How does a binder grip a surface where oily side chains lie among charged ones? Covering the first releases water favorably, while burying the second costs energy unless they find partners. This site, on a DUF4325 domain-containing protein from Bacteroidota, spreads both kinds across its helices and loops.

Target sequence: MQPQEISIKALIGSPYATDANDGELLYRHLALHTAENRTVEVSFEGLELVTPAFTNASFGRLILEGGVEDFELLVREVGISTPWRALLVETKKNAQRQREERTLGEQ

Starting nanobody (VHH): QVQLQESGGGLVQAGGSLRLSCAASGSISGIDMMGWYRQAPGKQRELVAVIIDERTYYADSVKGRFTISRDNAKNTVYLQMDSLRPEDTAVYYCNAFQLRPRLEDYWGQGTQVTVSS

Structure prediction before any mutation:
């Protein structure tokens, strides 16, 4: 069976991945796969702009909930141009940092 | 913390122009993206324009009519809105994203733009 692929542009109906609501939509679709420990491929093809409002509500939320190790095992991003790759790196770092700060706050 | 203050909104006839300003103050080092979103009643907030370094991006609905620019000396971003249409009526929000030291997003309180036919 081929892994499930999600086209962000097709899912949100726009080349602009800039809204938290659209990020939450992507989160829900990704979570269906990650909750079942299944891999999923996420395509950035056709996107013209990506912002932290979108990436935090999607990728950031997954990492905050399940950690970056599980995210990297299950979610494969494809079709990313350079400026959005840097944004995604910072999104992942920030989400993992917030997750770790929650652990420290529990002591 | 960063504070964003919008100004320049108002009532204008279709075909007219307005210039919005957004001044950033506070801990502004590390702000990587500044721009404008808008929200009409009953609709989702949508991107209008964003400026990243020297690059500008525009929603299709405003391309050729709106121009975003930045004055780095004043830490102020402008939105020149020309050839306004009734469908441009919305609350316009200034937005800034700071990627470092932590990823943070900041929003102004919004300024109303009303375009009458």
């Amino acid at each position: 069976m081929q892994p499930q692929e999600i086209s962000i542009k097709a899912l949100i109906g726009s080349p602009y991945a800039t809204d938290a609501n659209d990020g939450e939509l992507l989160y829900r679709h990704l979570a269906l796969h990650t909750a079942e420990n299944r891999t999923v491929e996420v395509s950035f093809e056709g996107l013209e702009l990506v912002t932290p409002a979108f990436t935090n509500a999607s990728f950031g939320r997954l990492i905050l909930e399940g950690g970056v190790e599980d995210f990297e095992l299950l979610v494969r991003e494809v079709g990313i141009s350079t400026p959005w790759r840097a944004l995604l790196v910072e999104t992942k770092k920030n989400a993992q940092r917030q997750r770790e700060e929650r652990t420290l706050g529990e002591q | 913390q960063v504070q964003l203050q919008e100004s320049g909104g108002g009532l204008v006839q279709a075909g007219g122009s307005l210039r919005l300003s957004c001044a950033a103050s506070g801990s502004i080092s590390g702000i990587d993206m500044m721009g404008w979103y808008r929200q009409a009643p009953g609709k989702q907030r949508e991107l209008v324009a964003v400026i990243i370094d020297e690059r500008t991006y525009y929603a299709d609905s405003v391309k050729g009519r709106f121009t975003i620019s930045r004055d780095n000396a004043k830490n102020t971003v402008y939105l020149q809105m020309d050839s306004l249409r009734p469908e441009d009526t919305a609350v316009y929000y200034c937005n800034a994203f700071q990627l470092r030291p932590r990823l943070e997003d900041y929003w102004g309180q919004g300024t109303q733009v009303t375009v009458s036919s």

Every structure and binding outcome here comes from computation, with nothing measured in a laboratory. Numbering runs sequentially along each chain and follows no antibody scheme. Substitutions are always in the binder, and each mutant is built on the running best.

## Mutant 1

Problem: Binder Arg100, in the CDR3 loop, only grazes target Glu90. Is R100Y predicted to bind better than the starting design, worse, or the same?

Solution: Far better, and it becomes the running best. Tyr100 packs against target Glu90, and binder Leu99 and Leu103 gain contact with target Leu87, though some contacts elsewhere disappear. The ring probably seats the loop better than a flexible arginine does.

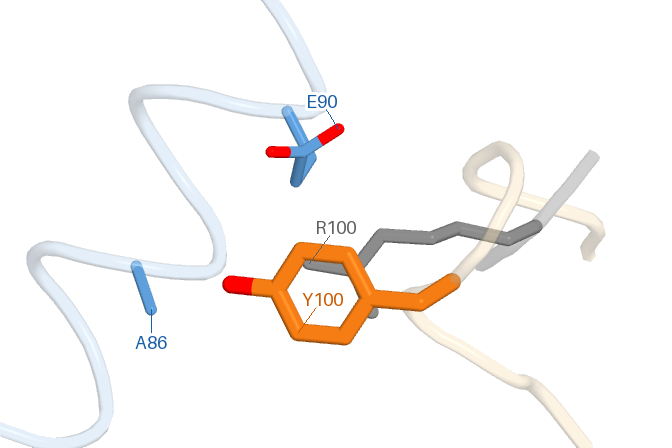
R100Y, with the old side chain gray, the new one orange, and target Ala86 and Glu90 blue. Dashes in these pictures mark polar contacts in a single prediction; the text counts only contacts that most of the models share.

## Mutant 2

Problem: Binder Tyr57 touches target Tyr16 and Leu49. Binder Phe97, Leu103 and Asp105 meet target Pro52, with the leucine also reaching Leu87, Glu90 and Thr91. Does predicted binding get worse or better with Y57H/F97Y/L103K/D105E?

Solution: Much worse, with no reliable binding arrangement. Putting a charge in the leucine's partly oily niche is one plausible cause.

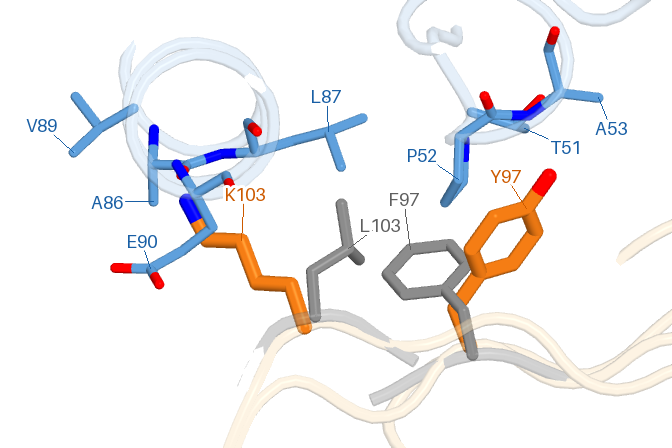
L103K and F97Y laid onto the earlier pose, near target Pro52, Leu87 and Glu90.

## Mutant 3

Problem: Binder Asp105 rests against target Pro52. Does predicted binding go down after D105R?

Solution: Yes, sharply, and the binder's placement becomes uncertain. A long, positive side chain may be hard to accommodate beside the proline.

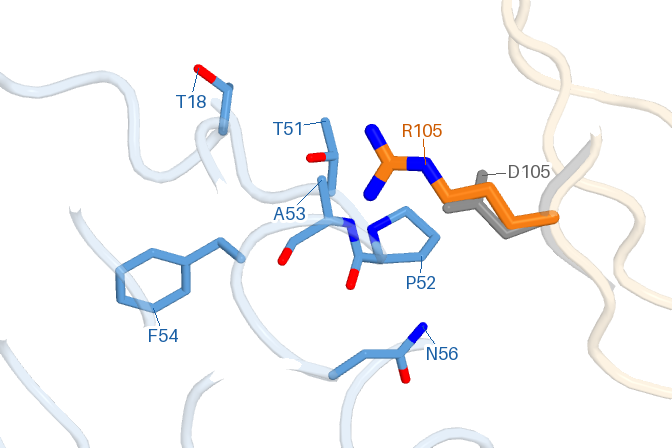
D105R overlaid on the earlier pose, near target Pro52, Ala53 and Asn56.

## Mutant 4

Problem: Binder Phe97 and Asp105 both touch target Pro52. How does F97Y/D105M stack up against the running best?

Solution: Ahead in predicted binding, so both substitutions carry forward. Tyr97 and Met105 keep the proline contact, and the methionine adds target Ala53. An oily chain plausibly suits these nonpolar partners, though neither substitution is tested alone.

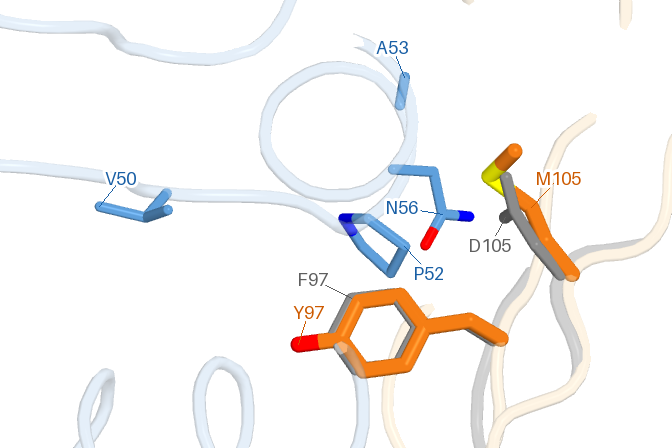
D105M and F97Y beside target Pro52 and Ala53.

## Mutant 5

Problem: Binder Tyr58 makes a backbone hydrogen bond to target Tyr16, while binder Tyr97, Tyr100 and Arg102 touch target Pro52, Glu90 and Arg97, respectively. Is Y58R/Y97R/Y100R/R102Y better, worse, or the same?

Solution: Far worse in the prediction, which yields no trustworthy complex. Undoing the helpful tyrosine at 100 probably contributes.

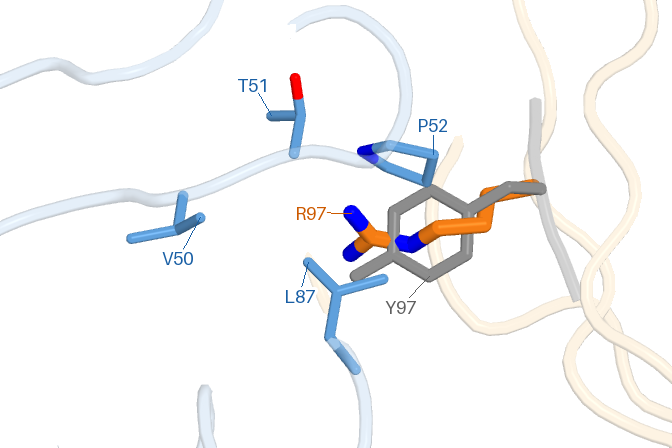
Y97R superimposed on the earlier pose, near target Thr51, Pro52 and Leu87.

## Mutant 6

Problem: Binder Tyr97 and Leu103 share target Pro52, and the leucine also meets target Leu87, Glu90, Thr91 and Asn94. Should binding worsen or improve with Y97I/L103K?

Solution: It is predicted to worsen greatly, and no dependable arrangement emerges. Lysine at 103 is again a suspect, though not isolated.

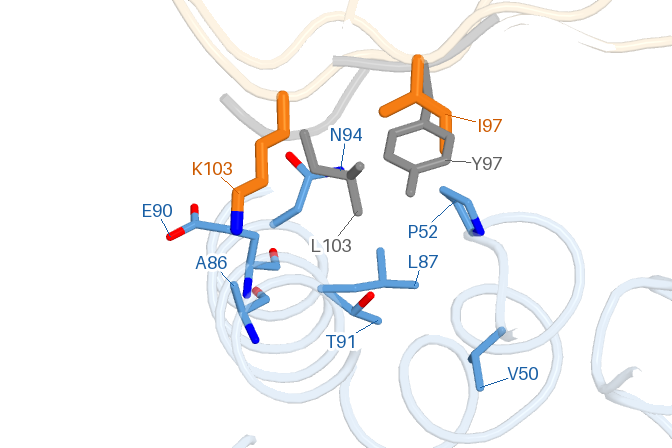
L103K and Y97I on the earlier pose, near target Pro52, Leu87 and Asn94.

## Mutant 7

Problem: Binder Asp53, in CDR2, has no lasting contact with the target. Does predicted binding drop after D53E?

Solution: No, it stays about level, and the running best is kept. Glu53 finds no steady partner either, which probably explains the indifference.

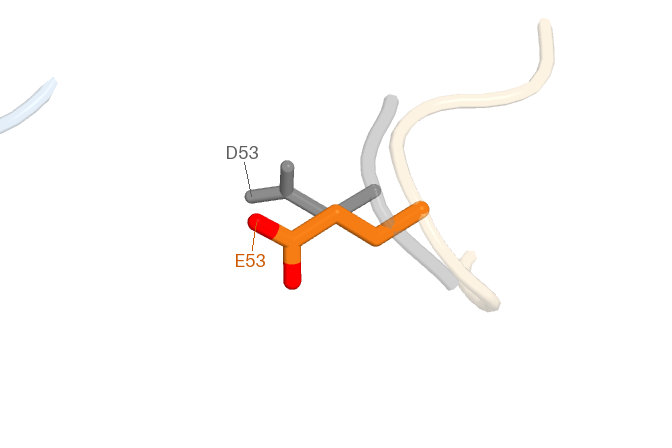
D53E, with no target residue near enough to draw.

## Mutant 8

Problem: Binder Asp53 and Arg55 lack steady target contacts, Tyr58 makes a backbone hydrogen bond to target Tyr16, and Tyr97 touches target Pro52. How does D53E/R55E/Y58R/Y97D compare with the running best?

Solution: Ahead in predicted binding, and all four substitutions carry forward. Arg58 keeps the backbone bond, which needs no particular side chain, and Asp97 still touches the proline. Some packing elsewhere is lost, so the contacts do not explain the gain.

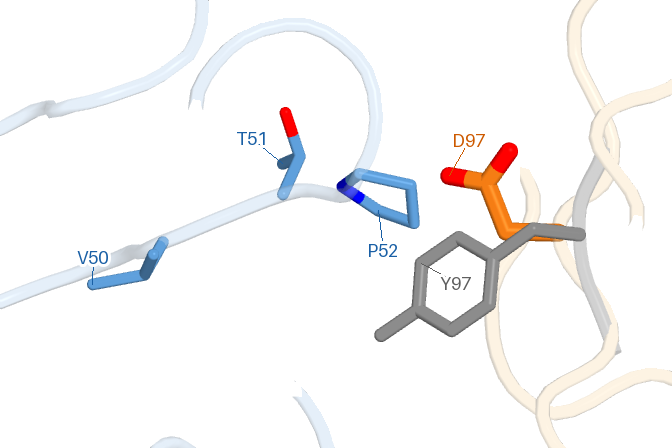
Y97D beside target Val50, Thr51 and Pro52.

## Mutant 9

Problem: Binder Tyr57 covers target Tyr16 and Leu49, Leu99 covers target Ala86 and Leu87, and binder Leu103 and Met105 share target Pro52. Is Y57F/L99G/L103G/M105D better, worse, or the same?

Solution: Far worse in predicted binding, with no credible placement. Glycines remove the leucine side chains and add flexibility, probably costing CDR3 both packing and shape.

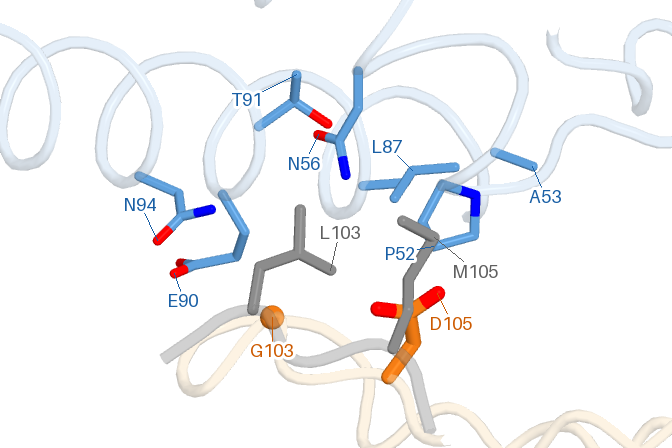
L103G and M105D overlaid on the earlier pose, near target Pro52, Ala53 and Thr91.

## Mutant 10

Problem: Binder Tyr57, Arg58 and, faintly, Ala59 contact target Tyr16, while binder Leu99 lies against target Ala86 and Leu87. Does Y57H/R58E/A59L/L99T weaken or strengthen predicted binding?

Solution: It weakens it greatly, leaving the complex uncertain. Smaller, more polar residues at 57 and 99 may loosen two oily patches at once.

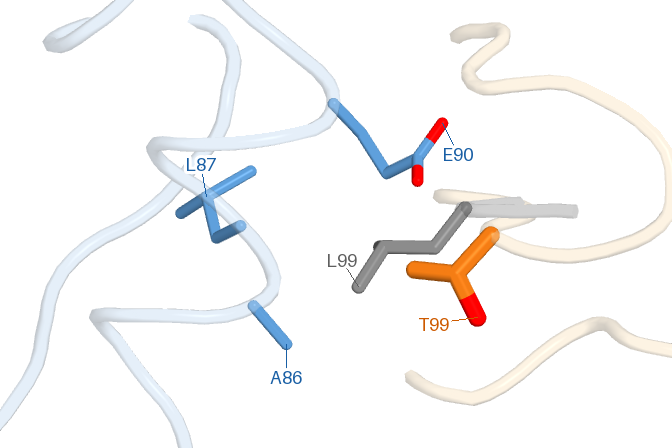
L99T on the earlier pose, near target Ala86, Leu87 and Glu90.

## Mutant 11

Problem: Binder Val50 and Tyr57 share target Leu49, Leu99 meets target Ala86 and Leu87, and Tyr100 meets target Glu90. Does predicted binding fall after V50W/Y57I/L99I/Y100K?

Solution: Yes, steeply. All four new residues touch the target, but binder Tyr37 and Leu47 lose hydrogen bonds to target Thr51 and Asp19, and binder Ile52 leaves target Trp84. The altered shapes may shift the whole binding face.

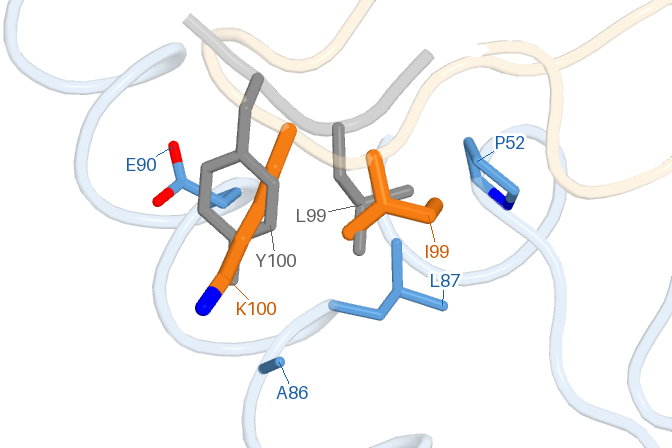
L99I and Y100K beside target Pro52, Leu87 and Glu90.

## Mutant 12

Problem: Binder Tyr57 lies against target Tyr16 and Leu49, and Tyr100 against target Glu90. Where does Y57T/Y100R stand relative to the running best?

Solution: Behind it in predicted binding. Both positions keep their partners, and Arg100 even forms a salt bridge with Glu90, but binder Leu47, Ile52 and Leu99 lose target Tyr16, Trp84 and Ala86, respectively. The charge pair apparently cannot repay that packing.

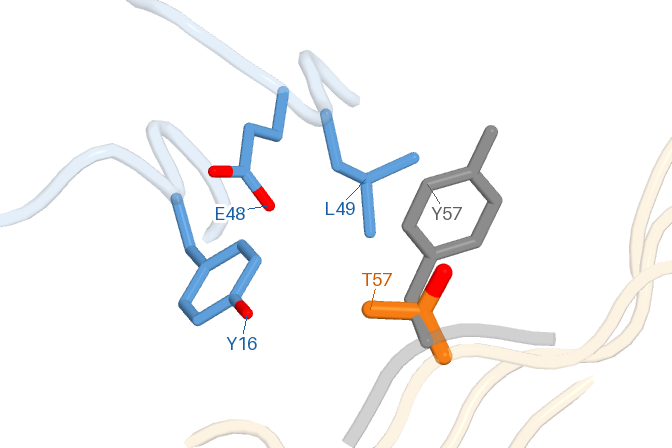
Y57T beside target Tyr16, Glu48 and Leu49.

## Mutant 13

Problem: Binder Leu103 nestles among target Pro52, Glu90, Thr91 and Asn94. Is L103N better, worse, or the same?

Solution: Far worse by prediction, with no reliable arrangement. Asparagine is near leucine in size but polar, so this lone substitution suggests that the niche needs a hydrophobic occupant.

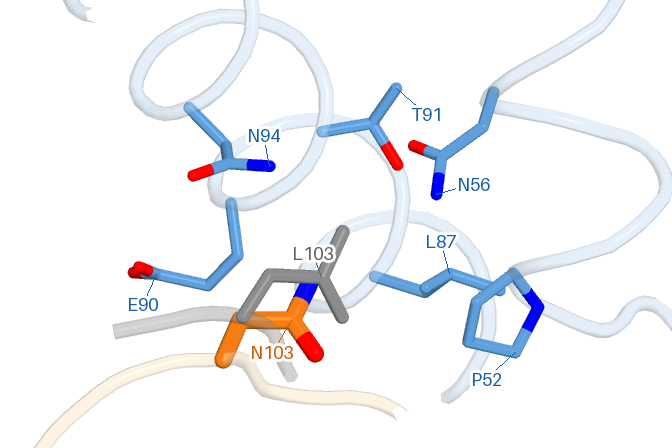
L103N superimposed on the earlier pose, near target Pro52, Glu90, Thr91 and Asn94.

## Mutant 14

Problem: Binder Ile52 touches target Trp84, Tyr57 touches target Tyr16 and Leu49, Asp97 meets target Pro52, and Arg102 adjoins target Arg97. Does predicted binding get worse or better with I52T/Y57D/D97E/R102N?

Solution: Much worse, and the binder cannot be placed with confidence. Polar replacements at 52 and 57 probably suit their aromatic and aliphatic partners poorly.

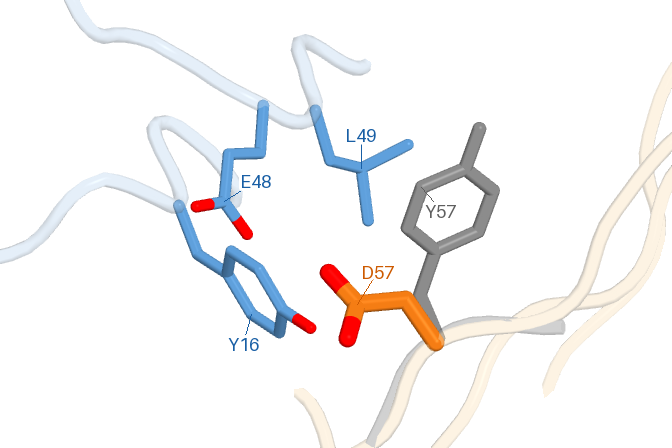
Y57D on the earlier pose, near target Tyr16, Glu48 and Leu49.

## Mutant 15

Problem: Binder Tyr57 covers target Tyr16 and Leu49, while binder Arg102 presses against the likewise positive target Arg97. Does predicted binding decline after Y57V/R102Y?

Solution: Yes, greatly. Both new residues keep those partners and the like-charge pairing disappears, yet binder Leu47 loses target Tyr16 and binder Ile52 loses target Trp84. The same losses accompany threonine at 57, hinting that the tyrosine supports its neighbors.

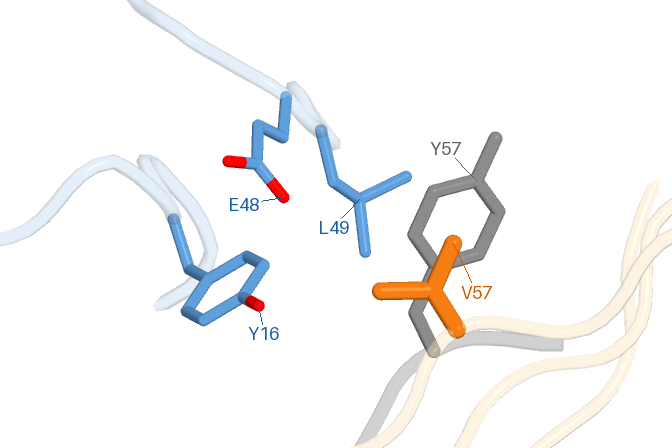
Y57V beside target Tyr16, Glu48 and Leu49.

## Mutant 16

Problem: Binder Leu99 rests on target Ala86 and Leu87. How does L99Q measure up to the running best?

Solution: Far behind in predicted binding, without a dependable complex. Glutamine's amide probably gives up water poorly against side chains that offer no hydrogen bonds.

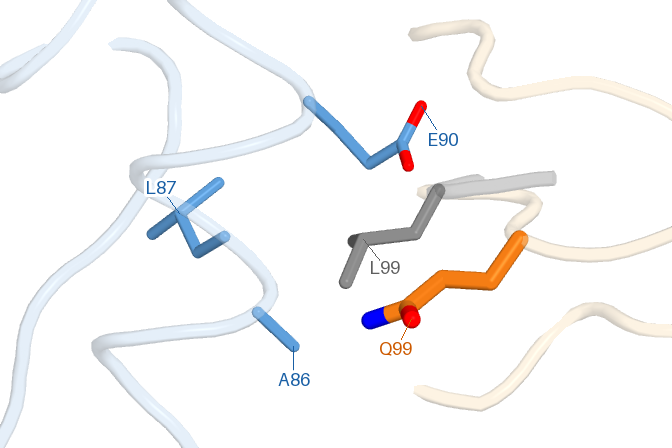
L99Q overlaid on the earlier pose, near target Ala86, Leu87 and Glu90.

## Mutant 17

Problem: Binder Ile52 meets target Trp84, Arg58 has a backbone bond to target Tyr16, and binder Asp97 and Leu103 share target Pro52. Is I52S/R58L/D97F/L103I better, worse, or the same?

Solution: Far worse as modelled, with no convincing placement. Serine may leave the tryptophan uncovered, and isoleucine's branching may fit poorly at 103, but these effects cannot be separated.

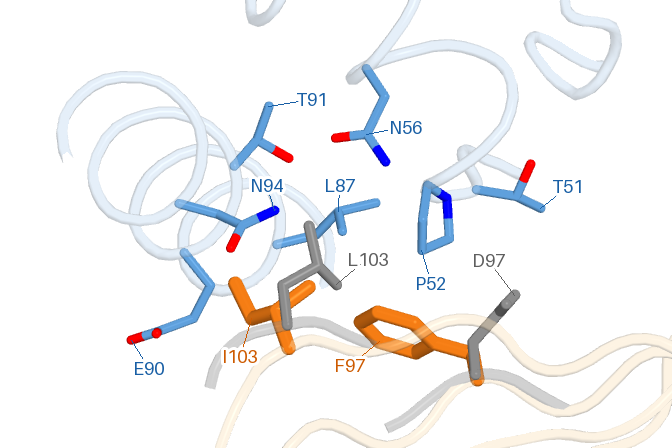
L103I and D97F on the earlier pose, near target Pro52, Thr91 and Asn94.

## Mutant 18

Problem: Binder Tyr57 contacts target Tyr16 and Leu49, and Asp97 contacts target Pro52. Should binding worsen or improve with Y57M/D97W?

Solution: It is expected to worsen greatly, and the arrangement is uncertain. Losing the ring at 57, crowding at 97, or both could be responsible.

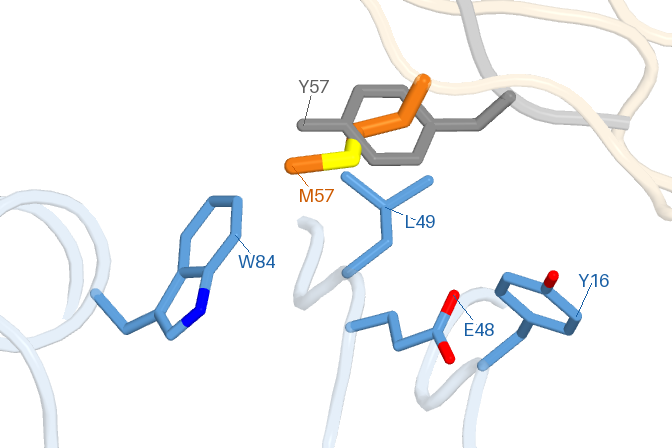
Y57M near target Tyr16, Leu49 and Trp84.

## What the target wants

The overall best is mutant 8, which carries D53E/R55E/Y58R/F97D/R100Y/D105M and is predicted to bind far better than the start, through a confidently modelled interface.

Final sequence: QVQLQESGGGLVQAGGSLRLSCAASGSISGIDMMGWYRQAPGKQRELVAVIIEEETYRADSVKGRFTISRDNAKNTVYLQMDSLRPEDTAVYYCNADQLYPRLEMYWGQGTQVTVSS

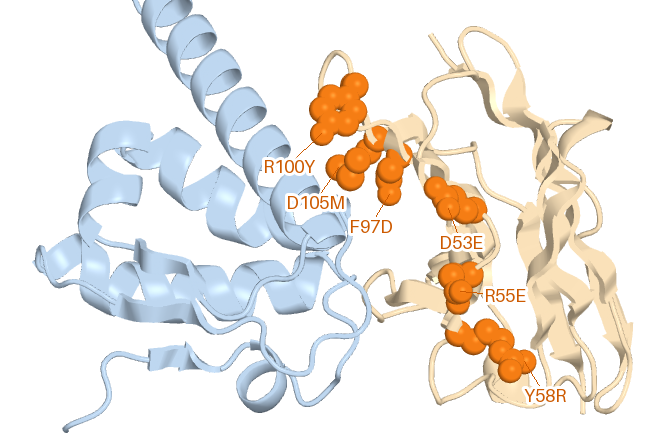
The final complex, with the target pale blue, the binder pale orange, and side chains that differ from the start as orange spheres.

The predictions favor hydrophobic packing from CDR3. Single substitutions give the clearest support to binder Leu99 on target Ala86 and Leu87, Tyr100 on target Glu90, and Leu103 between target Pro52 and the helix bearing Thr91. Methionine at binder 105 appears to suit target Pro52 and Ala53, while 97 touches the proline as phenylalanine, tyrosine or aspartate.

In CDR2, they favor keeping Val50 on target Leu49, Ile52 on target Trp84, and Tyr57 on target Tyr16 and Leu49. Every mutant that replaces one of these falls behind, though always with other substitutions present. Binder Tyr37, Leu47 and Arg58 add hydrogen bonds to the target's loops.

The changes to avoid, by these predictions, are polar residues at binder 99 or 103, arginine at 105, and loss of the tyrosine at 57. Nor do they reward trading Tyr100 for a positive residue, however inviting the target's nearby glutamate looks.